# Fitting a minibinder to YafP

How do you grip a surface that mixes greasy side chains, acids, bases and bare backbone? Burying a charge costs it its water, while a hydrocarbon offers a polar group nothing. That is our problem on the putative N-acetyltransferase YafP from Nereida, where the site spans strands, loops and a little helix.

Here is the target, possibly one domain of the protein: MIKIKNIEDADATGCYDVFYRAIHEGARPAYSAPQRHAWAPFKEMPVGFANALQAPCALMAITDQIVGFITVLQDGYLDLLFVAPDHHRQGVATALYQSALLQTKGPLYTEASHLSRPFFLHHGWREITPQRLEKRGVWMTNFVMELSR

And here is our 78-residue starting binder: NEFDRFLRELEQILRQFEELMRKGMDPGILFNLFQRKLRKLLDEFRQLNPEFLPDFRRAARRFMEEFRRIMREFRRRR

Modelled complex:
């Protein structure tokens, strides 16, 4: 079944695979191809991705492979939450999130995508505001959200 | 050019954070988030144009100073 484990250095490429597929395959309903490429331009893991996994809370979801991961930084910023597109609606995001809540304290905040926004609303987060941002020359929208605890 | 894009993205971040402050988001959370966005943007542009790093750093410092000024203004009105 789904197991939640700490991310180790050897897991970085598997997590990147999930990240890349979640954006290029999973985000199609809400993001154009230029937007998805601006978000994740590199098919192979870039050097900086492994550093993003060096958070005090860094968890992955595993079945026969890595199918999701989450990171929460020391100040309560939920930086990354991605699930493989072929494992959506199987409780993966919820399992990751609930485990991250157990390892973290205080208020949390994030910049949610169009895809993750409903997930955070369902779990009691408040949307503060939508944001339009330019990333690598392409305009996108995300949503600043917070969880009071 | 890349420096002009850097300035536009910095200005965009600053405007977004002014909006978040008006909507009542906690200033401490906003400061941390602003610092992260500045750091990420600076890192991106440093990798693209390392020869302009001093110019990017100067602009980032100017925008951080402006953000601090805006935070002080909002605190005085509370």
């Amino acid at each position: 079944m789904i197991k939640i484990k700490n991310i180790e250095d050897a897991d970085a490429t598997g997590c990147y695979d999930v990240f890349y597929r979640a954006i290029h395959e999973g985000a199609r309903p809400a993001y154009s191809a230029p937007q998805r490429h601006a978000w994740a331009p590199f098919k192979e893991m870039p050097v900086g991705f492994a550093n993003a996994l060096q958070a005090p809370c860094a968890l992955m979801a595993i079945t026969d492979q890595i199918v999701g991961f989450i990171t929460v930084l020391q100040d309560g910023y939920l930086d990354l939450l991605f699930v493989a597109p072929d494992h959506h609606r199987q409780g993966v995001a919820t399992a990751l999130y609930q485990s991250a809540l157990l390892q973290t304290k205080g208020p949390l905040y994030t910049e949610a995508s169009h895809l993750s926004r409903p997930f955070f609303l369902h779990h009691g987060w408040r949307e503060i505001t939508p944001q339009r941002l330019e990333k690598r020359g392409v305009w996108m929208t995300n949503f600043v959200m917070e969880l009071s605890r | 050019n890349e420096f002009d894009r850097f300035l536009r993205e910095l200005e965009q971040i600053l405007r977004q954070f002014e909006e978040l402050m008006r909507k009542g988001m906690d200033p401490g959370i906003l400061f941390n988030l602003f610092q992260r966005k500045l750091r990420k943007l600076l890192d991106e542009f440093r990798q693209l144009n390392p020869e302009f790093l001093p110019d990017f750093r100067r602009a980032a410092r100017r925008f951080m100073e402006e953000f601090r000024r805006i935070m002080r203004e909002f605190r005085r009105r509370r």

Every structure and outcome here comes from prediction, and nothing is measured in an assay. The binder meets the target with two helices. Mutations are always in the binder, and each design is compared with the baseline, the best design so far.

## Leucine 20 to tyrosine, isoleucine 29 to tryptophan

We begin with one mutation on each helix. Leu20, on the first, rests against target Val144, and Ile29, on the second, against target Tyr109. The predicted call: no real difference, so the baseline stays.

Tyr20 adds contact with target Thr129 and a hydrogen bond to Gln131, and Trp29 keeps Tyr109. But binder Lys23 loses Thr129, so gains and losses may cancel.

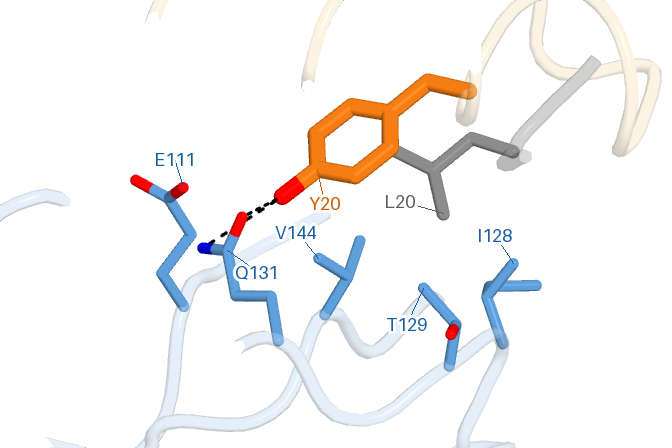
Leucine 20 to tyrosine near target Thr129, Gln131 and Val144, with the old side chain gray, the new one orange and target residues blue. Here and below, any dashes link polar atoms that lie close in one sampled model; only those that persist from model to model count as bonds in the text.

## Arginine 36 to asparagine, lysine 37 to arginine

On the second helix, Arg36 lies against target Leu73 and Tyr77 and pairs with Asp75, while Lys37 pairs with target Glu111. These mutations leave predicted binding about as it is, and we keep neither.

Asn36 retains only Tyr77. Arg37 holds the salt bridge and adds a hydrogen bond to target Gln131, perhaps offsetting losses here and on the first helix.

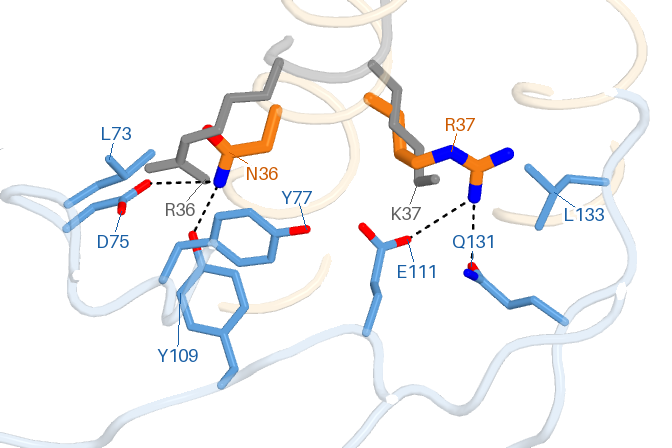
Arginine 36 to asparagine and lysine 37 to arginine, near target Leu73, Asp75, Tyr77 and Glu111.

## Arginine 36 to methionine

Now Arg36 changes alone, with those same three partners at stake. For this variant, predicted binding improves greatly, and it becomes our baseline.

Met36 gives up the salt bridge but keeps target Leu73 and Tyr77. Binder Asn32 now hydrogen-bonds to target Asp75, and binder Glu9 pairs with target Lys135. Methionine probably suits this patch because it has the reach asparagine lacks and no charge to strip of water.

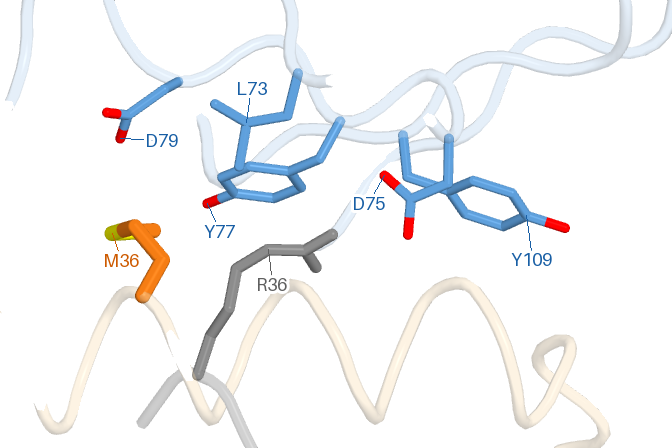
Arginine 36 to methionine, near target Leu73, Asp75 and Tyr77.

## Leucine 33 to histidine, methionine 36 to lysine

Both old residues touch target Tyr77, and Met36 also covers Leu73. Predicted engagement is reduced, so the baseline stands.

His33 stays on Tyr77, while Lys36 leaves it and pairs with target Asp79. The new bonds from binder Asn32 and Glu9 disappear. The patch seems to prefer nonpolar cover, though either mutation could be responsible.

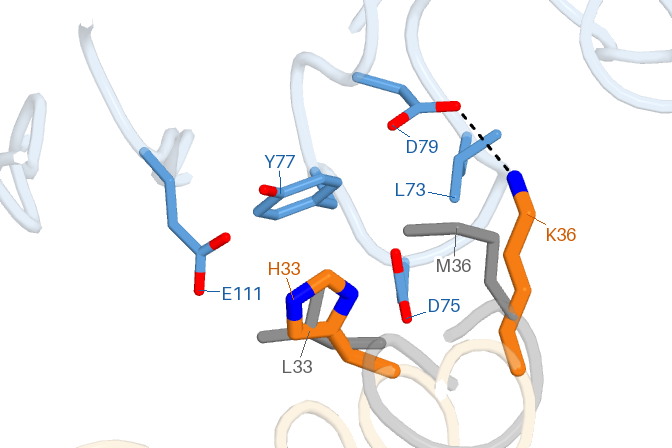
Leucine 33 to histidine and methionine 36 to lysine, near target Leu73, Tyr77 and Asp79.

## Glutamine 16 to tryptophan

On the first helix, Gln16 sits against target Gln131. With tryptophan there, the modelled interaction suffers badly, and we discard it.

Trp16 hydrogen-bonds to target Glu111 but loses Gln131, and binder Glu9 loses its salt bridge. The large ring may keep the helix from settling against this strand.

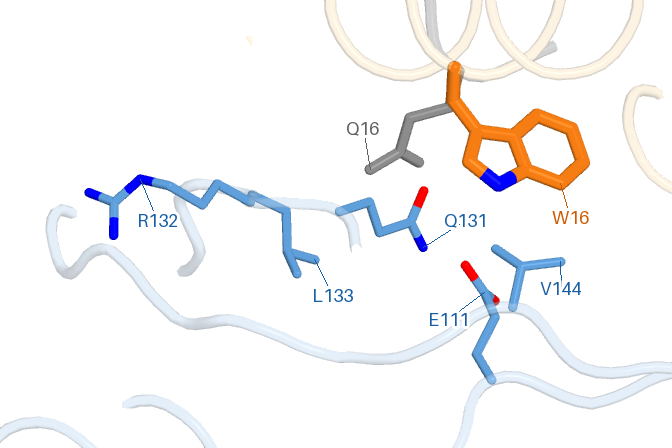
Glutamine 16 to tryptophan, near target Glu111, Gln131 and Arg132.

## Glutamate 9 to aspartate, lysine 23 to glutamine, lysine 37 to methionine

Glu9 pairs with target Lys135 and hydrogen-bonds to the Arg136 backbone. Lys23 touches target Ile128 and Thr129, and Lys37 pairs with Glu111. The predicted call: far worse, so the baseline holds.

No reliable binding arrangement emerges. Shortening one acid and removing two positive charges could undo several anchors, but we cannot separate them.

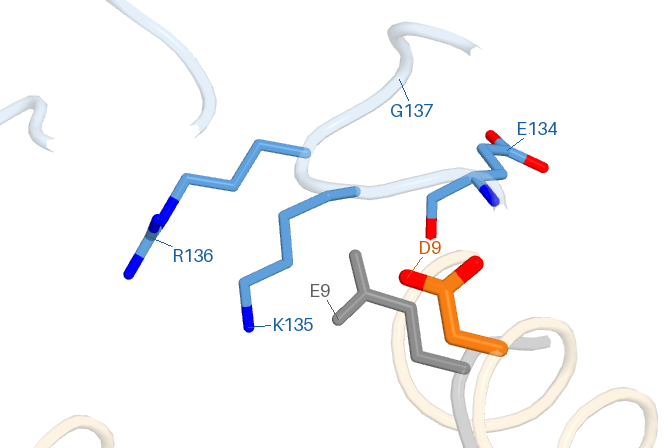
Glutamate 9 to aspartate, laid onto the earlier design's pose near target Lys135 and Arg136.

## Leucine 20 to isoleucine, glycine 28 to alanine

Leu20 touches target Val144, while Gly28, on the second helix, has no consistent partner. The pair sharply weakens predicted binding and is dropped.

The model cannot place this binder with confidence, so contacts offer no explanation. Branching near the backbone, or the added methyl group, might disturb how the helices sit.

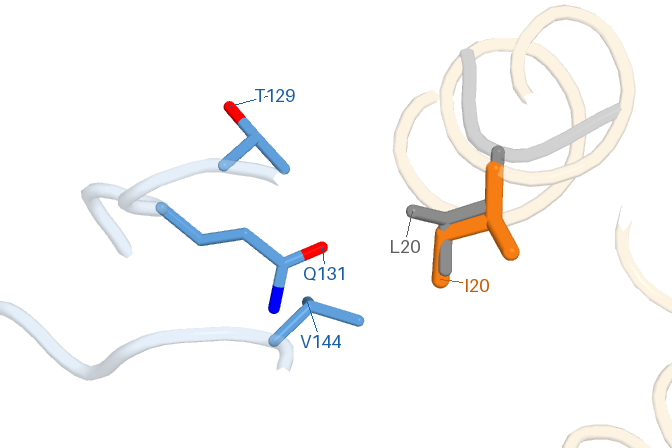
Leucine 20 to isoleucine, laid onto the earlier design's pose near target Thr129, Gln131 and Val144.

## Glutamine 16 to aspartate, leucine 33 to phenylalanine, arginine 39 to glutamate

Gln16 meets target Gln131, Leu33 meets target Tyr77, and Arg39 makes no lasting contact. For this variant, predicted binding deteriorates severely, and we keep the baseline.

Again the placement is uncertain. Added negative charge may be unwelcome beside the target's acids, or the ring may crowd Tyr77.

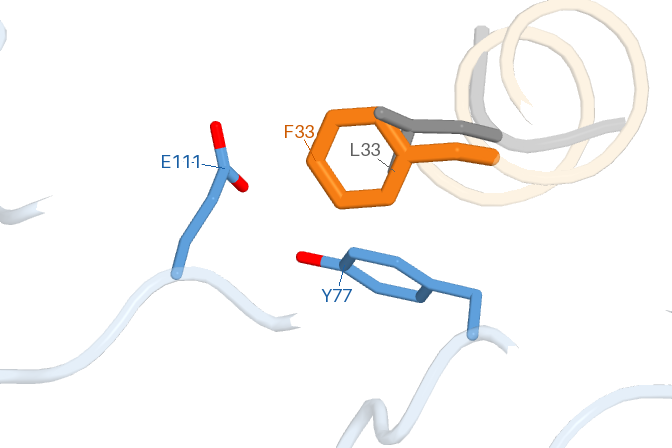
Leucine 33 to phenylalanine, laid onto the earlier design's pose near target Tyr77 and Glu111.

## Glutamine 12 to aspartate, glycine 28 to asparagine, leucine 41 to methionine

Gln12 lies on target Leu133 and hydrogen-bonds to the Glu134 backbone. Gly28 has no regular partner, and Leu41 only grazes target Lys135. Predicted engagement falls far below the baseline, so none is kept.

None of the new residues holds a contact, and binder Glu9 loses its salt bridge. Asp12 is a plausible suspect: unlike an amide, it cannot donate a hydrogen bond to a backbone carbonyl.

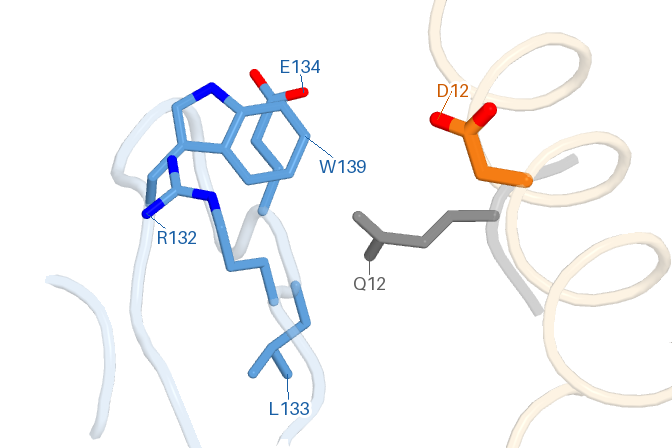
Glutamine 12 to aspartate, near target Arg132, Leu133 and Glu134.

## Glutamate 9 to glutamine, isoleucine 29 to arginine

Glu9 holds target Lys135 and the Arg136 backbone, and Ile29 rests on target Tyr109. The modelled interaction suffers greatly, and the baseline remains.

Gln9 merely brushes target Glu134 and Lys135, while Arg29 trades Tyr109 for Pro107. Either lost anchor could account for the drop.

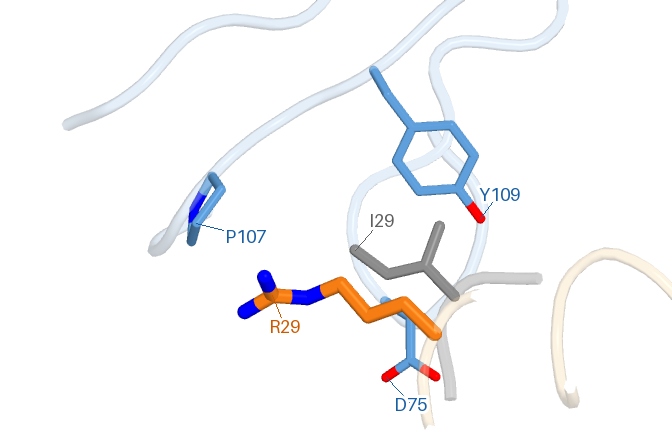
Isoleucine 29 to arginine, near target Asp75, Pro107 and Tyr109.

## Isoleucine 29 to lysine, glutamine 47 to glutamate

Ile29 again starts on target Tyr109, and Gln47, farther along the second helix, touches target Pro46. The predicted call: better, and both mutations enter the baseline.

Lys29 keeps Tyr109 and reaches target Asp75, plausibly offering hydrocarbon to the ring and an amine toward the acid. Glu47 keeps Pro46 and adds packing and a backbone hydrogen bond with target Val47. We cannot divide the credit.

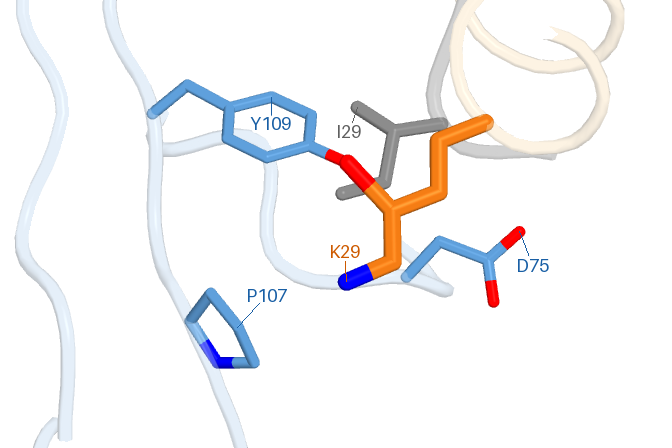
Isoleucine 29 to lysine, near target Asp75 and Tyr109.

## Glutamate 9 to glutamine, glutamine 12 to asparagine

In this baseline, Glu9 hydrogen-bonds to the target's Arg136 backbone, while Gln12 contacts Leu133 and the Glu134 backbone. The pair weakens predicted binding, so we keep neither.

Gln9 shifts onto target Glu134, which loses its salt bridge to binder Arg8. Asn12 bonds to the target's Arg132 backbone instead. The helix appears to lose its hold on the adjoining loop.

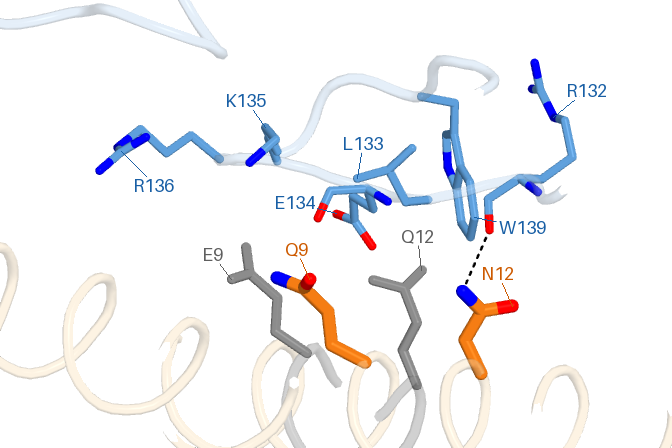
Glutamate 9 to glutamine and glutamine 12 to asparagine, near target Arg132, Glu134 and Arg136.

## Glutamate 9 to glutamine

Now Glu9, with its bond to the target's Arg136 backbone, changes alone. For this variant, predicted binding deteriorates sharply, and the baseline stays.

Gln9 bonds to the target's Glu134 backbone, and binder Arg8 again loses its salt bridge. A carboxylate probably suits this basic loop, accepting backbone hydrogen bonds better than an amide. The milder loss in the previous design suggests that Asn12 partly compensates.

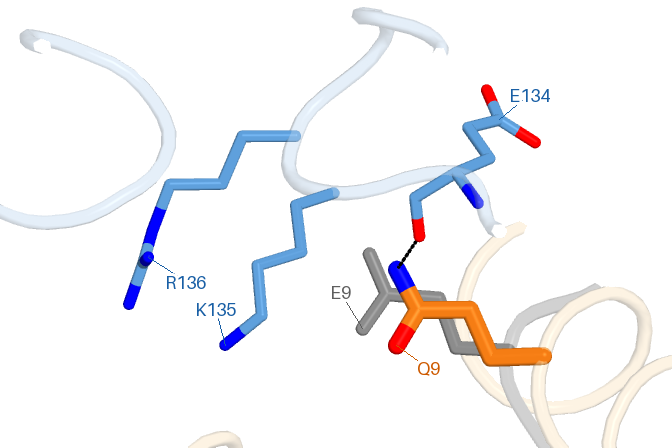
Glutamate 9 to glutamine, near target Glu134, Lys135 and Arg136.

## Leucine 33 to isoleucine, lysine 37 to asparagine

Leu33 leans on target Tyr77, and Lys37 pairs with target Glu111. Predicted engagement is greatly reduced, and both mutations are dropped.

Ile33 still touches Tyr77, but short, neutral Asn37 hardly reaches Glu111. The lost salt bridge is the likelier cause, consistent with arginine being tolerated earlier, although this design does not isolate it.

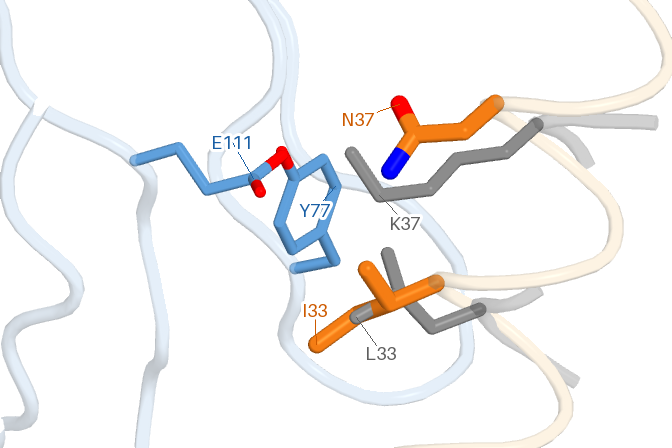
Leucine 33 to isoleucine and lysine 37 to asparagine, near target Tyr77 and Glu111.

## Glutamine 16 to asparagine, arginine 46 to valine

Gln16 sits on target Gln131, and Arg46, on the second helix, has no stable partner. The modelled interaction is essentially unaffected, so the baseline continues.

Asn16 keeps Gln131 and bonds to the target's Arg132 backbone, while Val46 stays out of contact. The shorter amide seems to fit, though binder Asp43 loses its bond to target Asn51.

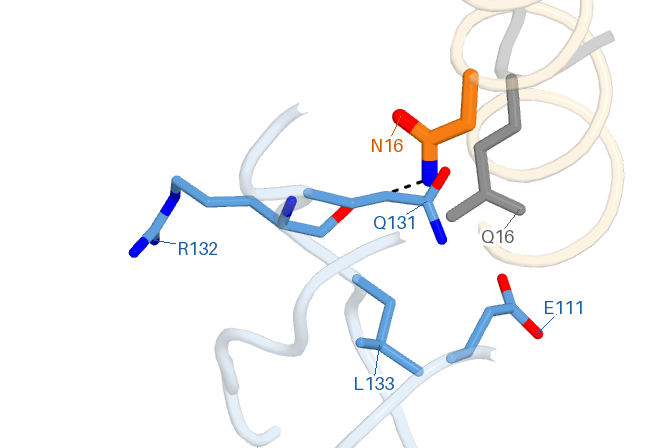
Glutamine 16 to asparagine, near target Gln131 and Arg132.

## Glutamine 12 to asparagine, glutamine 16 to asparagine, leucine 41 to lysine

Gln12 contacts target Leu133 and the Glu134 backbone, Gln16 touches target Gln131, and Leu41 now has no consistent partner. The predicted call: better, and all three join the baseline.

Asn12 bonds to the backbone of target Arg132 and Glu134 and nestles against Leu133 and Trp139. Asn16 keeps Gln131 and also bonds to the Arg132 backbone. Shorter amides may draw the helix closer to the strand. Lys41 sits near a like charge, target Lys135, so its contacts explain no gain, and no single mutation can claim the credit.

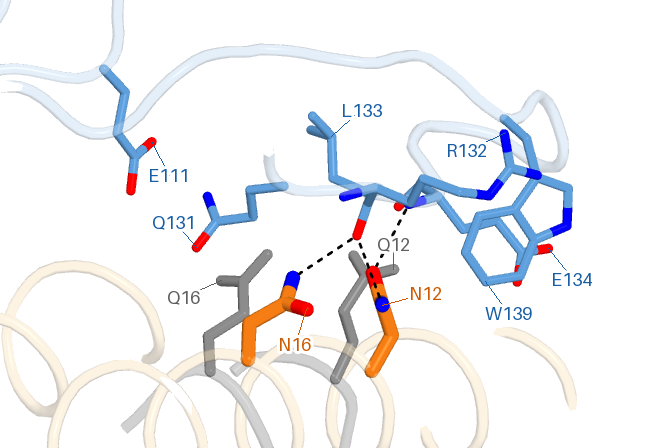
Glutamines 12 and 16 to asparagine, near target Gln131, Arg132, Leu133, Glu134 and Trp139.

## What this target wants

That last design is our best, with a confidently modelled interface and far better predicted binding than the start. It carries Asn12, Asn16, Lys29, Met36, Lys41 and Glu47.

Its sequence is: NEFDRFLRELENILRNFEELMRKGMDPGKLFNLFQMKLRKKLDEFRELNPEFLPDFRRAARRFMEEFRRIMREFRRRR

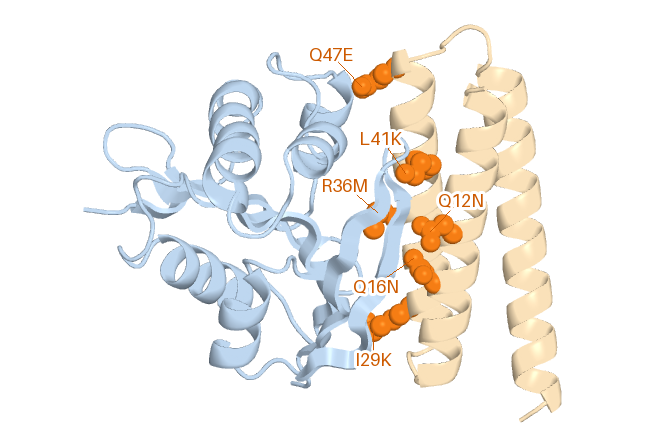
The whole final complex, with the target pale blue, the binder pale orange and side chains that differ from the start as orange spheres.

On the binder's first helix, the predictions favor glutamate at 9 for the target's basic loop, and small amides at 12 and 16 for its exposed backbone. Arg8 pairs with target Glu134, and Leu20 covers Val144.

On the second helix, they favor nonpolar Leu33 and Met36 over the target's Tyr77 and Leu73, and a long positive side chain at 37 for Glu111, with Lys40 meeting Asp79. Lys29, beside target Tyr109 and Asp75, and Glu47, beside the target's helix, are favored as a pair.

The clearest things to avoid are glutamine at 9, tryptophan at 16 and arginine at 36. Aspartate at 12 or 16 and a neutral residue at 37 are also suspect, though tested only alongside other mutations. Above all, the predictions favor charged side chains where they meet a suitable partner, and uncharged cover on the greasy patch.